The target is acyl-coenzyme A thioesterase THEM4 from Bacteria candidate phyla, possibly just one domain of it: MCFCCGPRNPVGLKLTFETLPDGRMRTYWTPRPEHQGFKEIVHGGLVATLMDEVMIRLLHALGIRAVTAELSTRFLRPLRTGKRYRFESRLLEDKGRVVTAEAEGFDEESGERVARGSAKCVRVRGPSAS

The starting antibody Fv, numbered sequentially along each chain: VH: DVKLVESGGGLVKLGGSLKLSCAASGFTLNKNFMSWVRQTPEKRLELVAVIYDRDDRTYYPDTVKGRFTISRDNAQNTLYLQMSSLKSEDTALYYCARIDTRLGGAFDYWGQGTTLTVSS VL: DVVMTQTPLSLPVSLGDQASISCRSSQSLSYNKGNGFLHWYLQKPGQSPKLLIYKASNRFSGVPDRFSGSGSGTDFTLKISRVEAEDLGVYFCSQSLFKSPTFGGGTKLEIK

Co-folded model of the target and the binder:
Amino acid sequence: MCFCCGPRNPVGLKLTFETLPDGRMRTYWTPRPEHQGFKEIVHGGLVATLMDEVMIRLLHALGIRAVTAELSTRFLRPLRTGKRYRFESRLLEDKGRVVTAEAEGFDEESGERVARGSAKCVRVRGPSAS
Amino acid sequence: DVKLVESGGGLVKLGGSLKLSCAASGFTLNKNFMSWVRQTPEKRLELVAVIYDRDDRTYYPDTVKGRFTISRDNAQNTLYLQMSSLKSEDTALYYCARIDTRLGGAFDYWGQGTTLTVSS
Amino acid sequence: DVVMTQTPLSLPVSLGDQASISCRSSQSLSYNKGNGFLHWYLQKPGQSPKLLIYKASNRFSGVPDRFSGSGSGTDFTLKISRVEAEDLGVYFCSQSLFKSPTFGGGTKLEIK
Repeated sequence: MCFCCGPRNPVGLKLTFETLPDGRMRTYWTPRPEHQGFKEIVHGGLVATLMDEVMIRLLHALGIRAVTAELSTRFLRPLRTGKRYRFESRLLEDKGRVVTAEAEGFDEESGERVARGSAKCVRVRGPSAS
Repeated sequence: DVKLVESGGGLVKLGGSLKLSCAASGFTLNKNFMSWVRQTPEKRLELVAVIYDRDDRTYYPDTVKGRFTISRDNAQNTLYLQMSSLKSEDTALYYCARIDTRLGGAFDYWGQGTTLTVSS
Repeated sequence: DVVMTQTPLSLPVSLGDQASISCRSSQSLSYNKGNGFLHWYLQKPGQSPKLLIYKASNRFSGVPDRFSGSGSGTDFTLKISRVEAEDLGVYFCSQSLFKSPTFGGGTKLEIK
């Protein structure tokens, strides 16, 4: 029942993720009308959710178990419900306990950047050796 | 139907240059990661170059960096590999291959290849 | 670069046998079982490589169900439940999780 990717969550975003050859993570999102904050304009908190999710999914794919401690999002252009957007993340730095990533959002049709951001994530130690 | 057709291979002297072409149909090159992969006489497969979807960034392994240039002409839907300072170890069958990010970055379609032979 | 190691290098079989090919990576390619950034290709004699299995366990379009992939982390396996003549050729694994895709050295499936 995950909000971002859970197939059974009736209000979920149902995101799917692609790993790119250069190590970036990508997801696509077409916001629905219920995702608006103003008429036809996507709620800014949901944009931040996309940014966080695409960065955390990247870390997970790299075998890094971490939680977001700080999320920074700059909104460059309003997102519209019904339009297709592309969100991409990359690893910036792995300092052991702290891992940083960045993300960008794009209008898939025009190619214009609509958001950019970064996260500081803190590694959660697991039972795995080495 | 996705189709990739390489051309431009041949016999070239050490230190020489050659440009390979790959005509693509059934999809838009600009929307896809595209690559050149070579198969050596020992039958090993090696990535030679990648051009990124949407923003024309490129990647080259160290073995060819500075000598090879991947490019594309979106109007002609054609991918290129410009090779220079050719060495004997560049002798191989060169494939044009599409990288499909929805398949986790697999090479989902390959051309039939064009042969480069570098002679002394 | 991520080094991909295939074993065996040659796999002689009789038609109808089960075949199993291993691929090991120098770095982890997945977080979960059966979900890896590891792909399998078949190159039949005189042909270009063709995609068989993507993301460790997913059959590409048109691939018979006698082919199956499994594994996670650094260890991956391709199985053929009943080998047919059309399955003969060289099998390659590759990884796509990191910057530069790399290939295994190949496993030649051939008749005893």

All structures and outcomes here are computed predictions, and none comes from an experiment.

Q: What happens with VH G104R+A106S and VL K99R?

A: The design scores far below the parent, which for now is the starting antibody. VH Gly104 and Ala106 have no steady target contact in the parent, while VL Lys99 forms a backbone hydrogen bond with the target's Pro21. After the edits, no reliable binding position is predicted, so their effects cannot be separated.

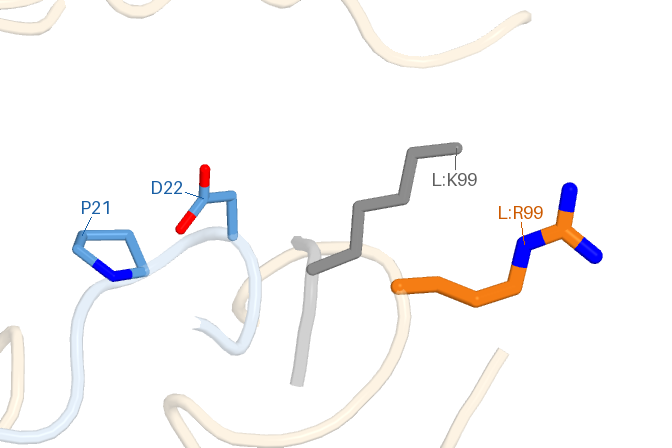
VL K99R overlaid on the parent's pose near target Pro21 and Asp22, with the old side chain gray, the new one orange and target residues blue. Here and below, any dashes link polar atoms that lie close in one sampled model; the discussion ignores those that don't recur across predictions.

Q: How about VH D53S with VL L97Y?

A: This pair lands far below the parent, without a dependable pose. VH Asp53 had a salt bridge to the target's Arg26, which serine cannot replace. VL Leu97 only grazed target Thr19, Gly23 and Ala61. Losing the charge pair is a plausible cost, though the tyrosine may also contribute.

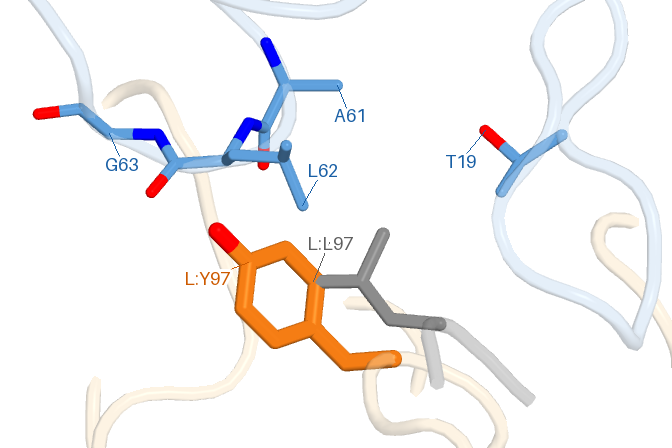
VL L97Y overlaid on the parent's pose, with target Thr19, Ala61, Leu62 and Gly63.

Q: What does VH G104L+G105R do in CDR-H3?

A: It scores far below the parent. Of the two glycines, only VH Gly105 reached the target, brushing Thr19, and the edited antibody has no trustworthy placement. Glycine takes little room and permits unusual backbone angles, so two large replacements may crowd or reshape the loop.

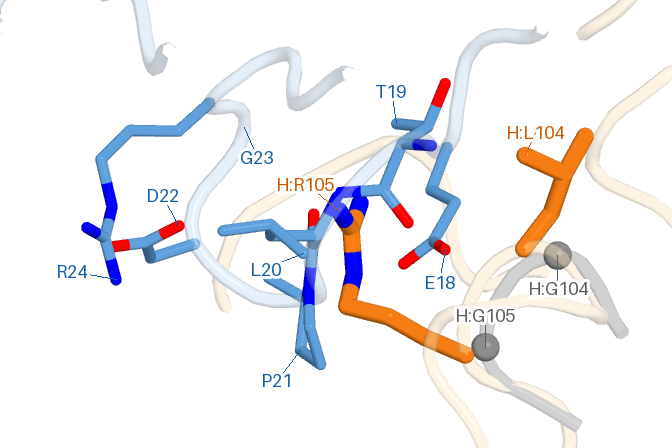
VH G104L+G105R overlaid on the parent's pose, beside target Glu18 through Arg24.

Q: And VH G105S together with VL S30D?

A: The design scores above the parent and takes its place. Where glycine just brushed the target's Thr19, VH Ser105 hydrogen-bonds to that residue's backbone and packs against Pro21. VL Asp30 gains only a faint contact with target Ala61, and VL Tyr31 picks up target Met25. A small hydroxyl side chain suits an accessible backbone, making the serine the likelier contributor, though it is not tested alone.

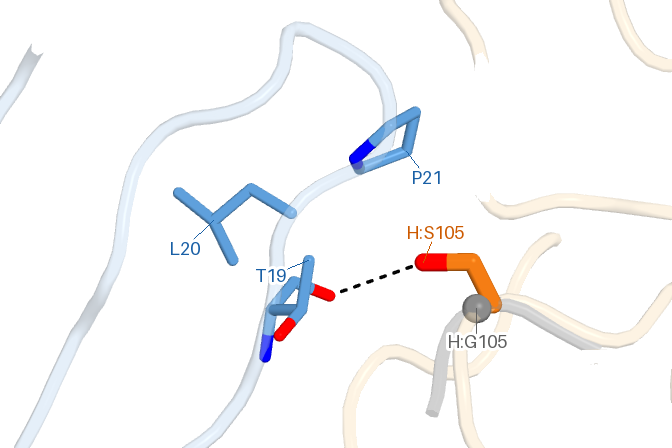
VH G105S with target Thr19, Leu20 and Pro21.

Q: What comes of VL N32S+K33M in CDR-L1?

A: It scores above the parent, and both edits carry forward. Neither old residue had a steady contact. VL Ser32 now hydrogen-bonds to the backbone of the target's His60, and VL Met33 lightly meets target Phe17, Met25, Arg57 and Ala61, although VL Tyr31 loses Met25. An uncharged methionine plausibly suits this largely nonpolar patch better than lysine.

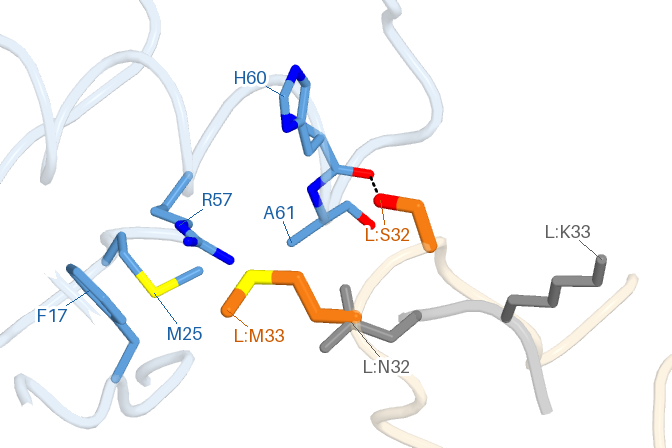
VL N32S+K33M with target Phe17, Met25, Arg57, His60 and Ala61.

Q: How does VH Y52F+S105I fare with VL F98I?

A: It falls far below the parent, and its pose is uncertain. The VH edits remove two hydroxyls from residues that hydrogen-bond to the target: Tyr52 to Asp22, and Ser105 to the Thr19 backbone. VL Phe98 had only skimmed target Pro21. The missing hydrogen bonds are a reasonable suspect.

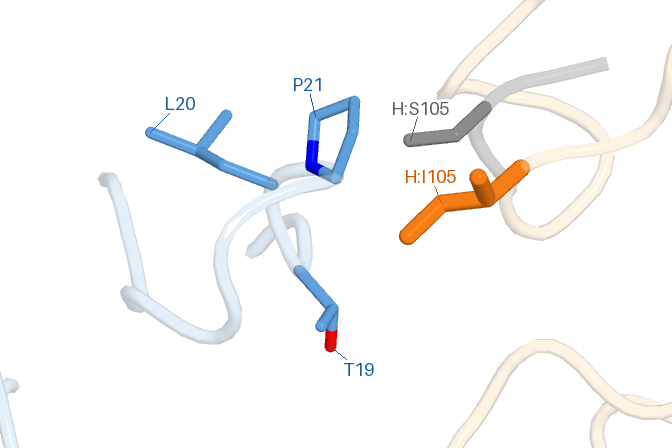
VH S105I with target Thr19, Leu20 and Pro21.

Q: What about VL Y31A+N35G+L97F?

A: This design scores above the parent and replaces it. VL Leu97 had merely grazed the target's Pro21, but Phe97 packs against target Thr19, Gly23, Ala61 and Leu62 and forms a backbone hydrogen bond with Gly23. Its ring thus spans the target's strand and helix.

VL Ala31 keeps the tyrosine's contact with target Ala61 but gives up Leu62, possibly making room for the ring. VL position 35 stays out of contact, and VL Pro101 now rests on target Pro21.

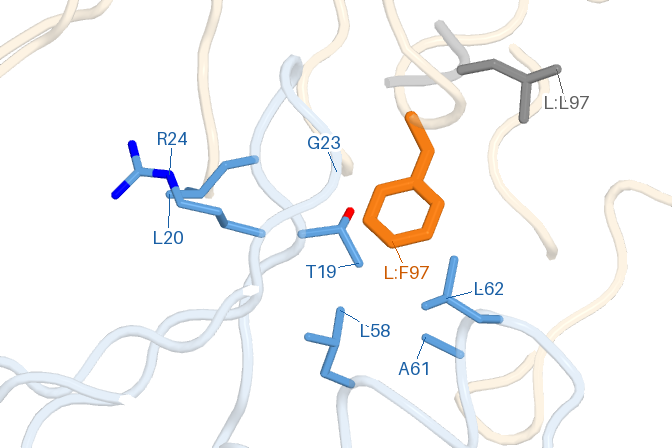
VL L97F with target Thr19, Leu20, Gly23, Arg24, Leu58, Ala61 and Leu62.

Q: What follows from VL S96D+K99E in CDR-L3?

A: The result is far below the parent. VL Asp96 loses serine's light contacts with target Leu20 and Pro21. VL Glu99 sits closer than lysine did, bonding to the Pro21 backbone and pressing against target Asp22, where like charges may repel. Packing is also lost from VH Ser105 to target Pro21, VL Ala31 to Ala61 and VL Phe97 to Thr19.

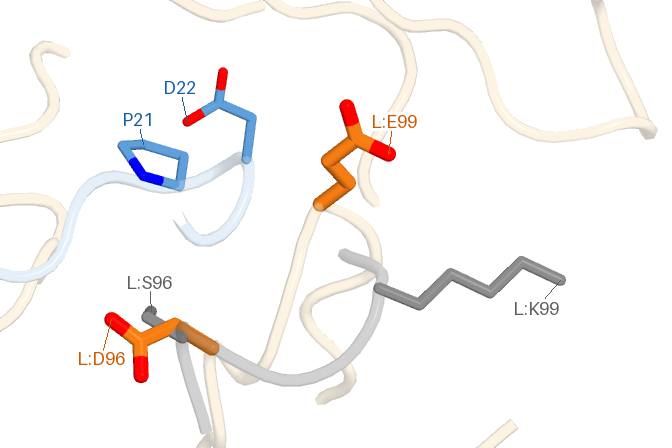
VL S96D+K99E near target Pro21 and Asp22, with the parent overlaid on the new pose.

Q: Where does VL S32Y+P101E land?

A: Below the parent. VL Tyr32 only skims the target's His60, much as serine did, while VL Glu101 loses proline's packing against target Pro21. VH Ile99 also leaves Pro21, and VL Ala31 and Phe97 lose target Ala61 and Thr19, respectively. A charged side chain seems a poor substitute beside that nonpolar proline ring.

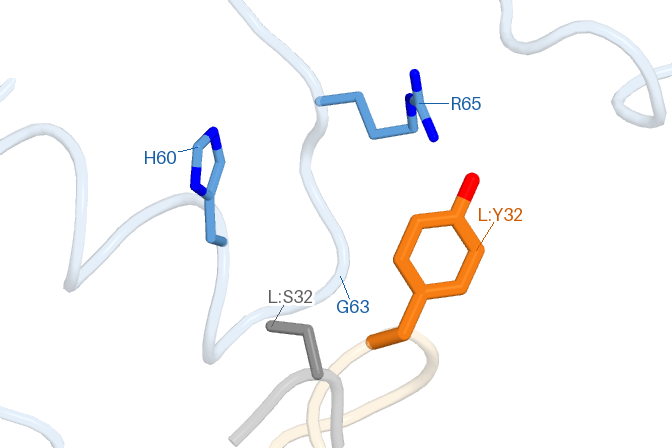
VL S32Y near target His60, Gly63 and Arg65, with the parent overlaid on the new pose.

Q: What is the effect of VH T101P+G104N?

A: The design scores far below the parent. VH Pro101 still packs against target Glu18 and Leu20 and adds Arg26, but it cannot donate threonine's hydrogen bond to Glu18. VH Asn104 brushes target Thr19 just as glycine did, and VL Ala31 loses target Ala61. The missing bond or an altered loop shape could be responsible.

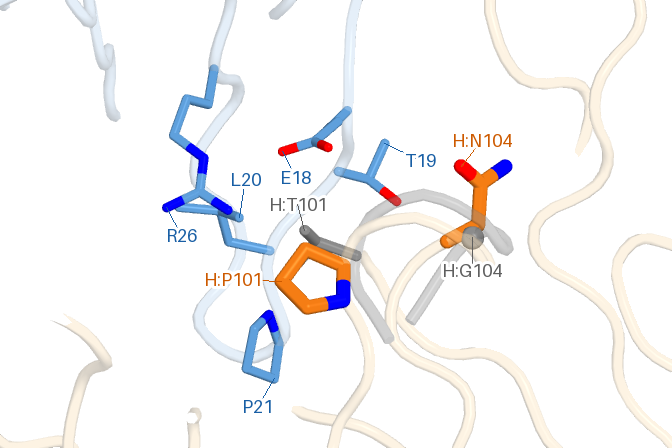
VH T101P+G104N with target Glu18, Thr19, Leu20, Pro21 and Arg26.

Q: How do VH S105M and VL S32G work together?

A: They score far below the parent. VH Met105 keeps target Pro21 but loses the hydrogen bond to the Thr19 backbone, and VL Gly32 retains only a light touch on target Ala61. The antibody shifts, gaining a salt bridge from VH Arg57 to target Asp22 while VH Ile99, VL Ala31 and VL Met33 lose packing. This again suggests that VH position 105 favors a small hydrogen-bond donor.

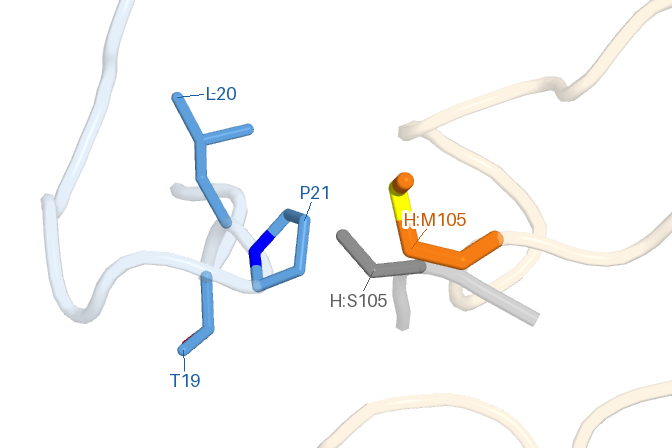
VH S105M with target Thr19, Leu20 and Pro21.

Q: What if VH R54D is combined with VL D30V+F37H?

A: The combination scores below the parent. Despite sitting near the target's positive Arg26 and Arg86, VH Arg54 packed against Arg86, hydrogen-bonded to Tyr28 and formed a salt bridge with Glu108. The shorter aspartate makes no steady contact, so relieving the repulsion may not repay those losses.

VL Val30 remains peripheral, and VL His37 keeps target Thr19 but drops Ala61. VL Ala31 and Met33 lose packing too.

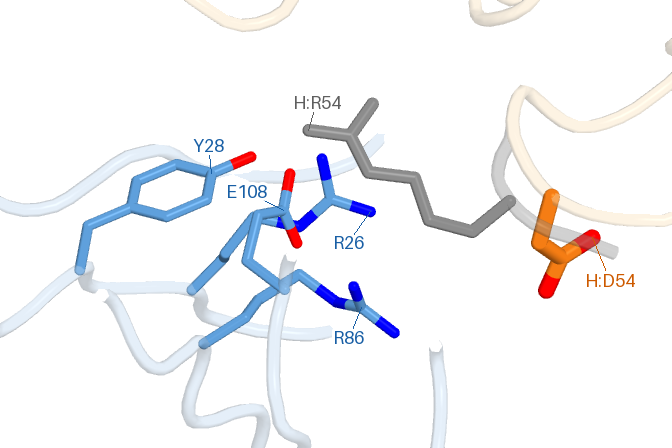
VH R54D with target Arg26, Tyr28, Arg86 and Glu108.

Q: How does VH N32Y with VL L29F compare?

A: It scores above the parent and is carried forward. Neither position has a steady target contact before or after, and VL Ala31 and Met33 actually lose their packing against target Ala61 and Phe17, respectively. The contacts do not explain this gain.

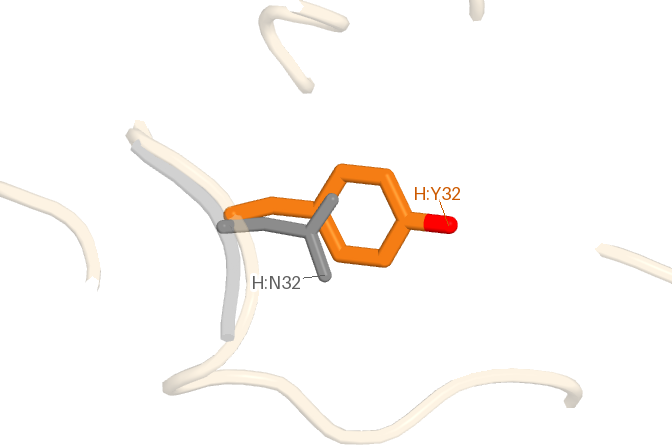
VH N32Y, with no target residue close enough to draw.

Q: What does VL F97L+K99L bring?

A: It comes in below the parent. VL Phe97 had packed against target Thr19, Gly23, Leu58, Ala61 and Leu62 and bonded to the Gly23 backbone, whereas leucine only grazes Pro21. In a shifted pose, VL Leu99 gains packing on target Pro21 and Asp22, VL Phe98 meets Gly23, and both bond to the Pro21 backbone.

Meanwhile, VH Phe33 loses target Leu20, VH Ile99 loses Pro21, and VH Ser105 loses its hydrogen bond. The ring may help seat both chains.

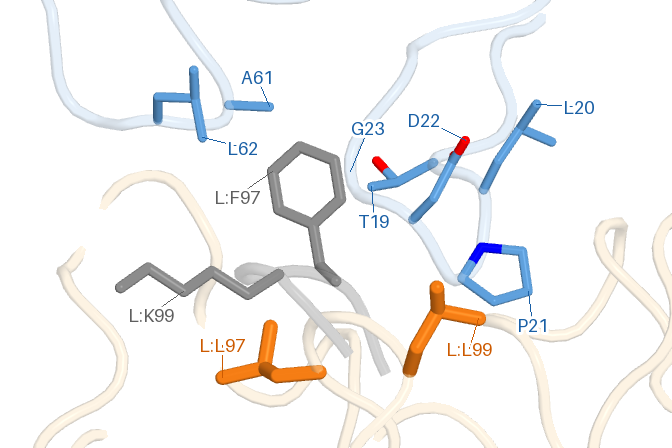
VL F97L+K99L with target Thr19 through Gly23, Ala61 and Leu62.

Q: And VL D30A+F98T?

A: This design scores far below the parent. VL Ala30 loses aspartate's faint contacts with target His60 and Gly63. VL Phe98 had packed against target Leu62, but threonine just skims Pro21. Although VL Lys99 gains target Asp22, VH Ile99, VL Phe37 and VL Phe97 each lose a contact. The smaller, more polar residue at VL position 98 may weaken the surrounding nonpolar cluster.

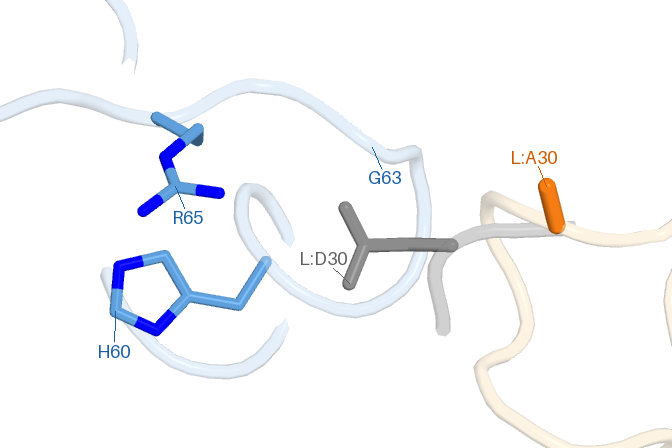
VL D30A with target His60, Gly63 and Arg65.

Q: What results from VH F33W with VL S100M?

A: The pair scores far below the parent, with no convincing pose. VH Phe33 had rested on target Leu20 and Pro21, and VL Ser100 lightly touched Pro21. Both replacements are larger, so crowding around that proline is a possible cause.

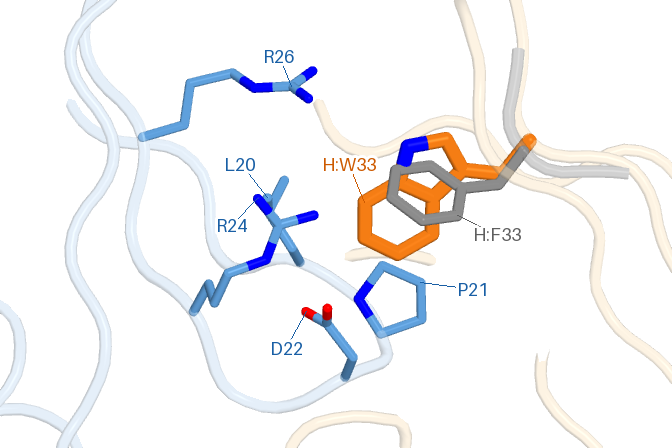
VH F33W overlaid on the parent's pose, with target Leu20, Pro21, Asp22, Arg24 and Arg26.

Q: How does VH I99T+G104E turn out?

A: Far below the parent. VH Thr99 still packs against target Pro21, and VH Glu104 turns glycine's faint contact with target Thr19 into hydrogen bonds to its side chain and backbone. The contacts do not account for the drop, though reduced hydrophobicity or the loss of glycine's flexibility might.

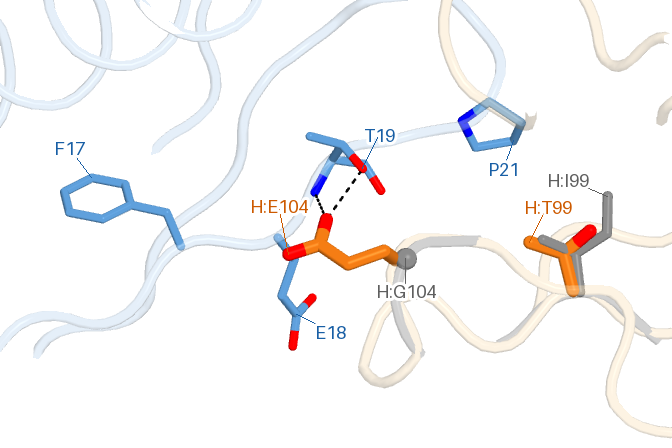
VH I99T+G104E with target Phe17, Glu18, Thr19 and Pro21.

The best design overall carries VH N32Y+G105S and VL L29F+S30D+Y31A+N32S+K33M+N35G+L97F. It scores far above the starting antibody, and its interface is predicted with confidence.

Its sequence: VH: DVKLVESGGGLVKLGGSLKLSCAASGFTLNKYFMSWVRQTPEKRLELVAVIYDRDDRTYYPDTVKGRFTISRDNAQNTLYLQMSSLKSEDTALYYCARIDTRLGSAFDYWGQGTTLTVSS VL: DVVMTQTPLSLPVSLGDQASISCRSSQSFDASMGGGFLHWYLQKPGQSPKLLIYKASNRFSGVPDRFSGSGSGTDFTLKISRVEAEDLGVYFCSQSFFKSPTFGGGTKLEIK

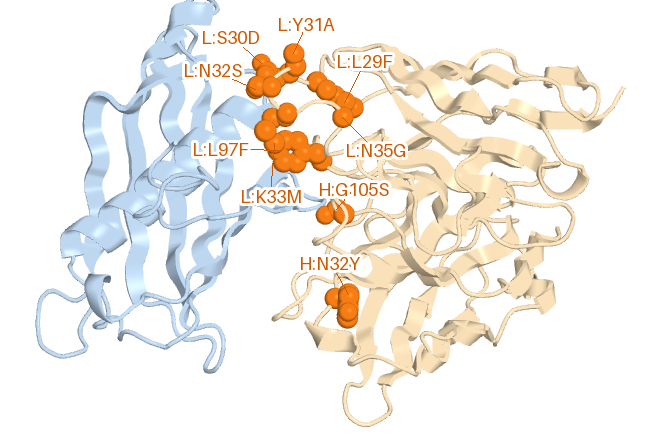
The final complex, with the target pale blue, the binder pale orange and side chains that differ from the start as orange spheres.

The predictions favor a binder that surrounds the target's Pro21 with snug, mostly nonpolar side chains: VH Phe33, VH Ile99 and VL Pro101. Along the adjoining strand, they favor small hydroxyl residues, with VH Thr101 bonding to target Glu18 and VH Ser105 to the Thr19 backbone. The target's helix around Leu58, Ala61 and Leu62 suits hydrophobic partners, chiefly VL Phe97, supported by VL Met33, Phe37 and Phe98. CDR-H2 supplies the polar matches: VH Tyr52 with target Asp22, VH Asp53 with Arg26, and VH Arg54 with Tyr28 and Glu108.

The predictions disfavor removing those polar partners, replacing the VL phenylalanines, or adding bulk or negative charge around target Pro21 and Asp22. Every design that replaces VH Gly104 or VL Lys99, or puts a large residue at VH position 105, also scores below its parent. Since the edits all come in combinations, these single-position preferences remain inferences.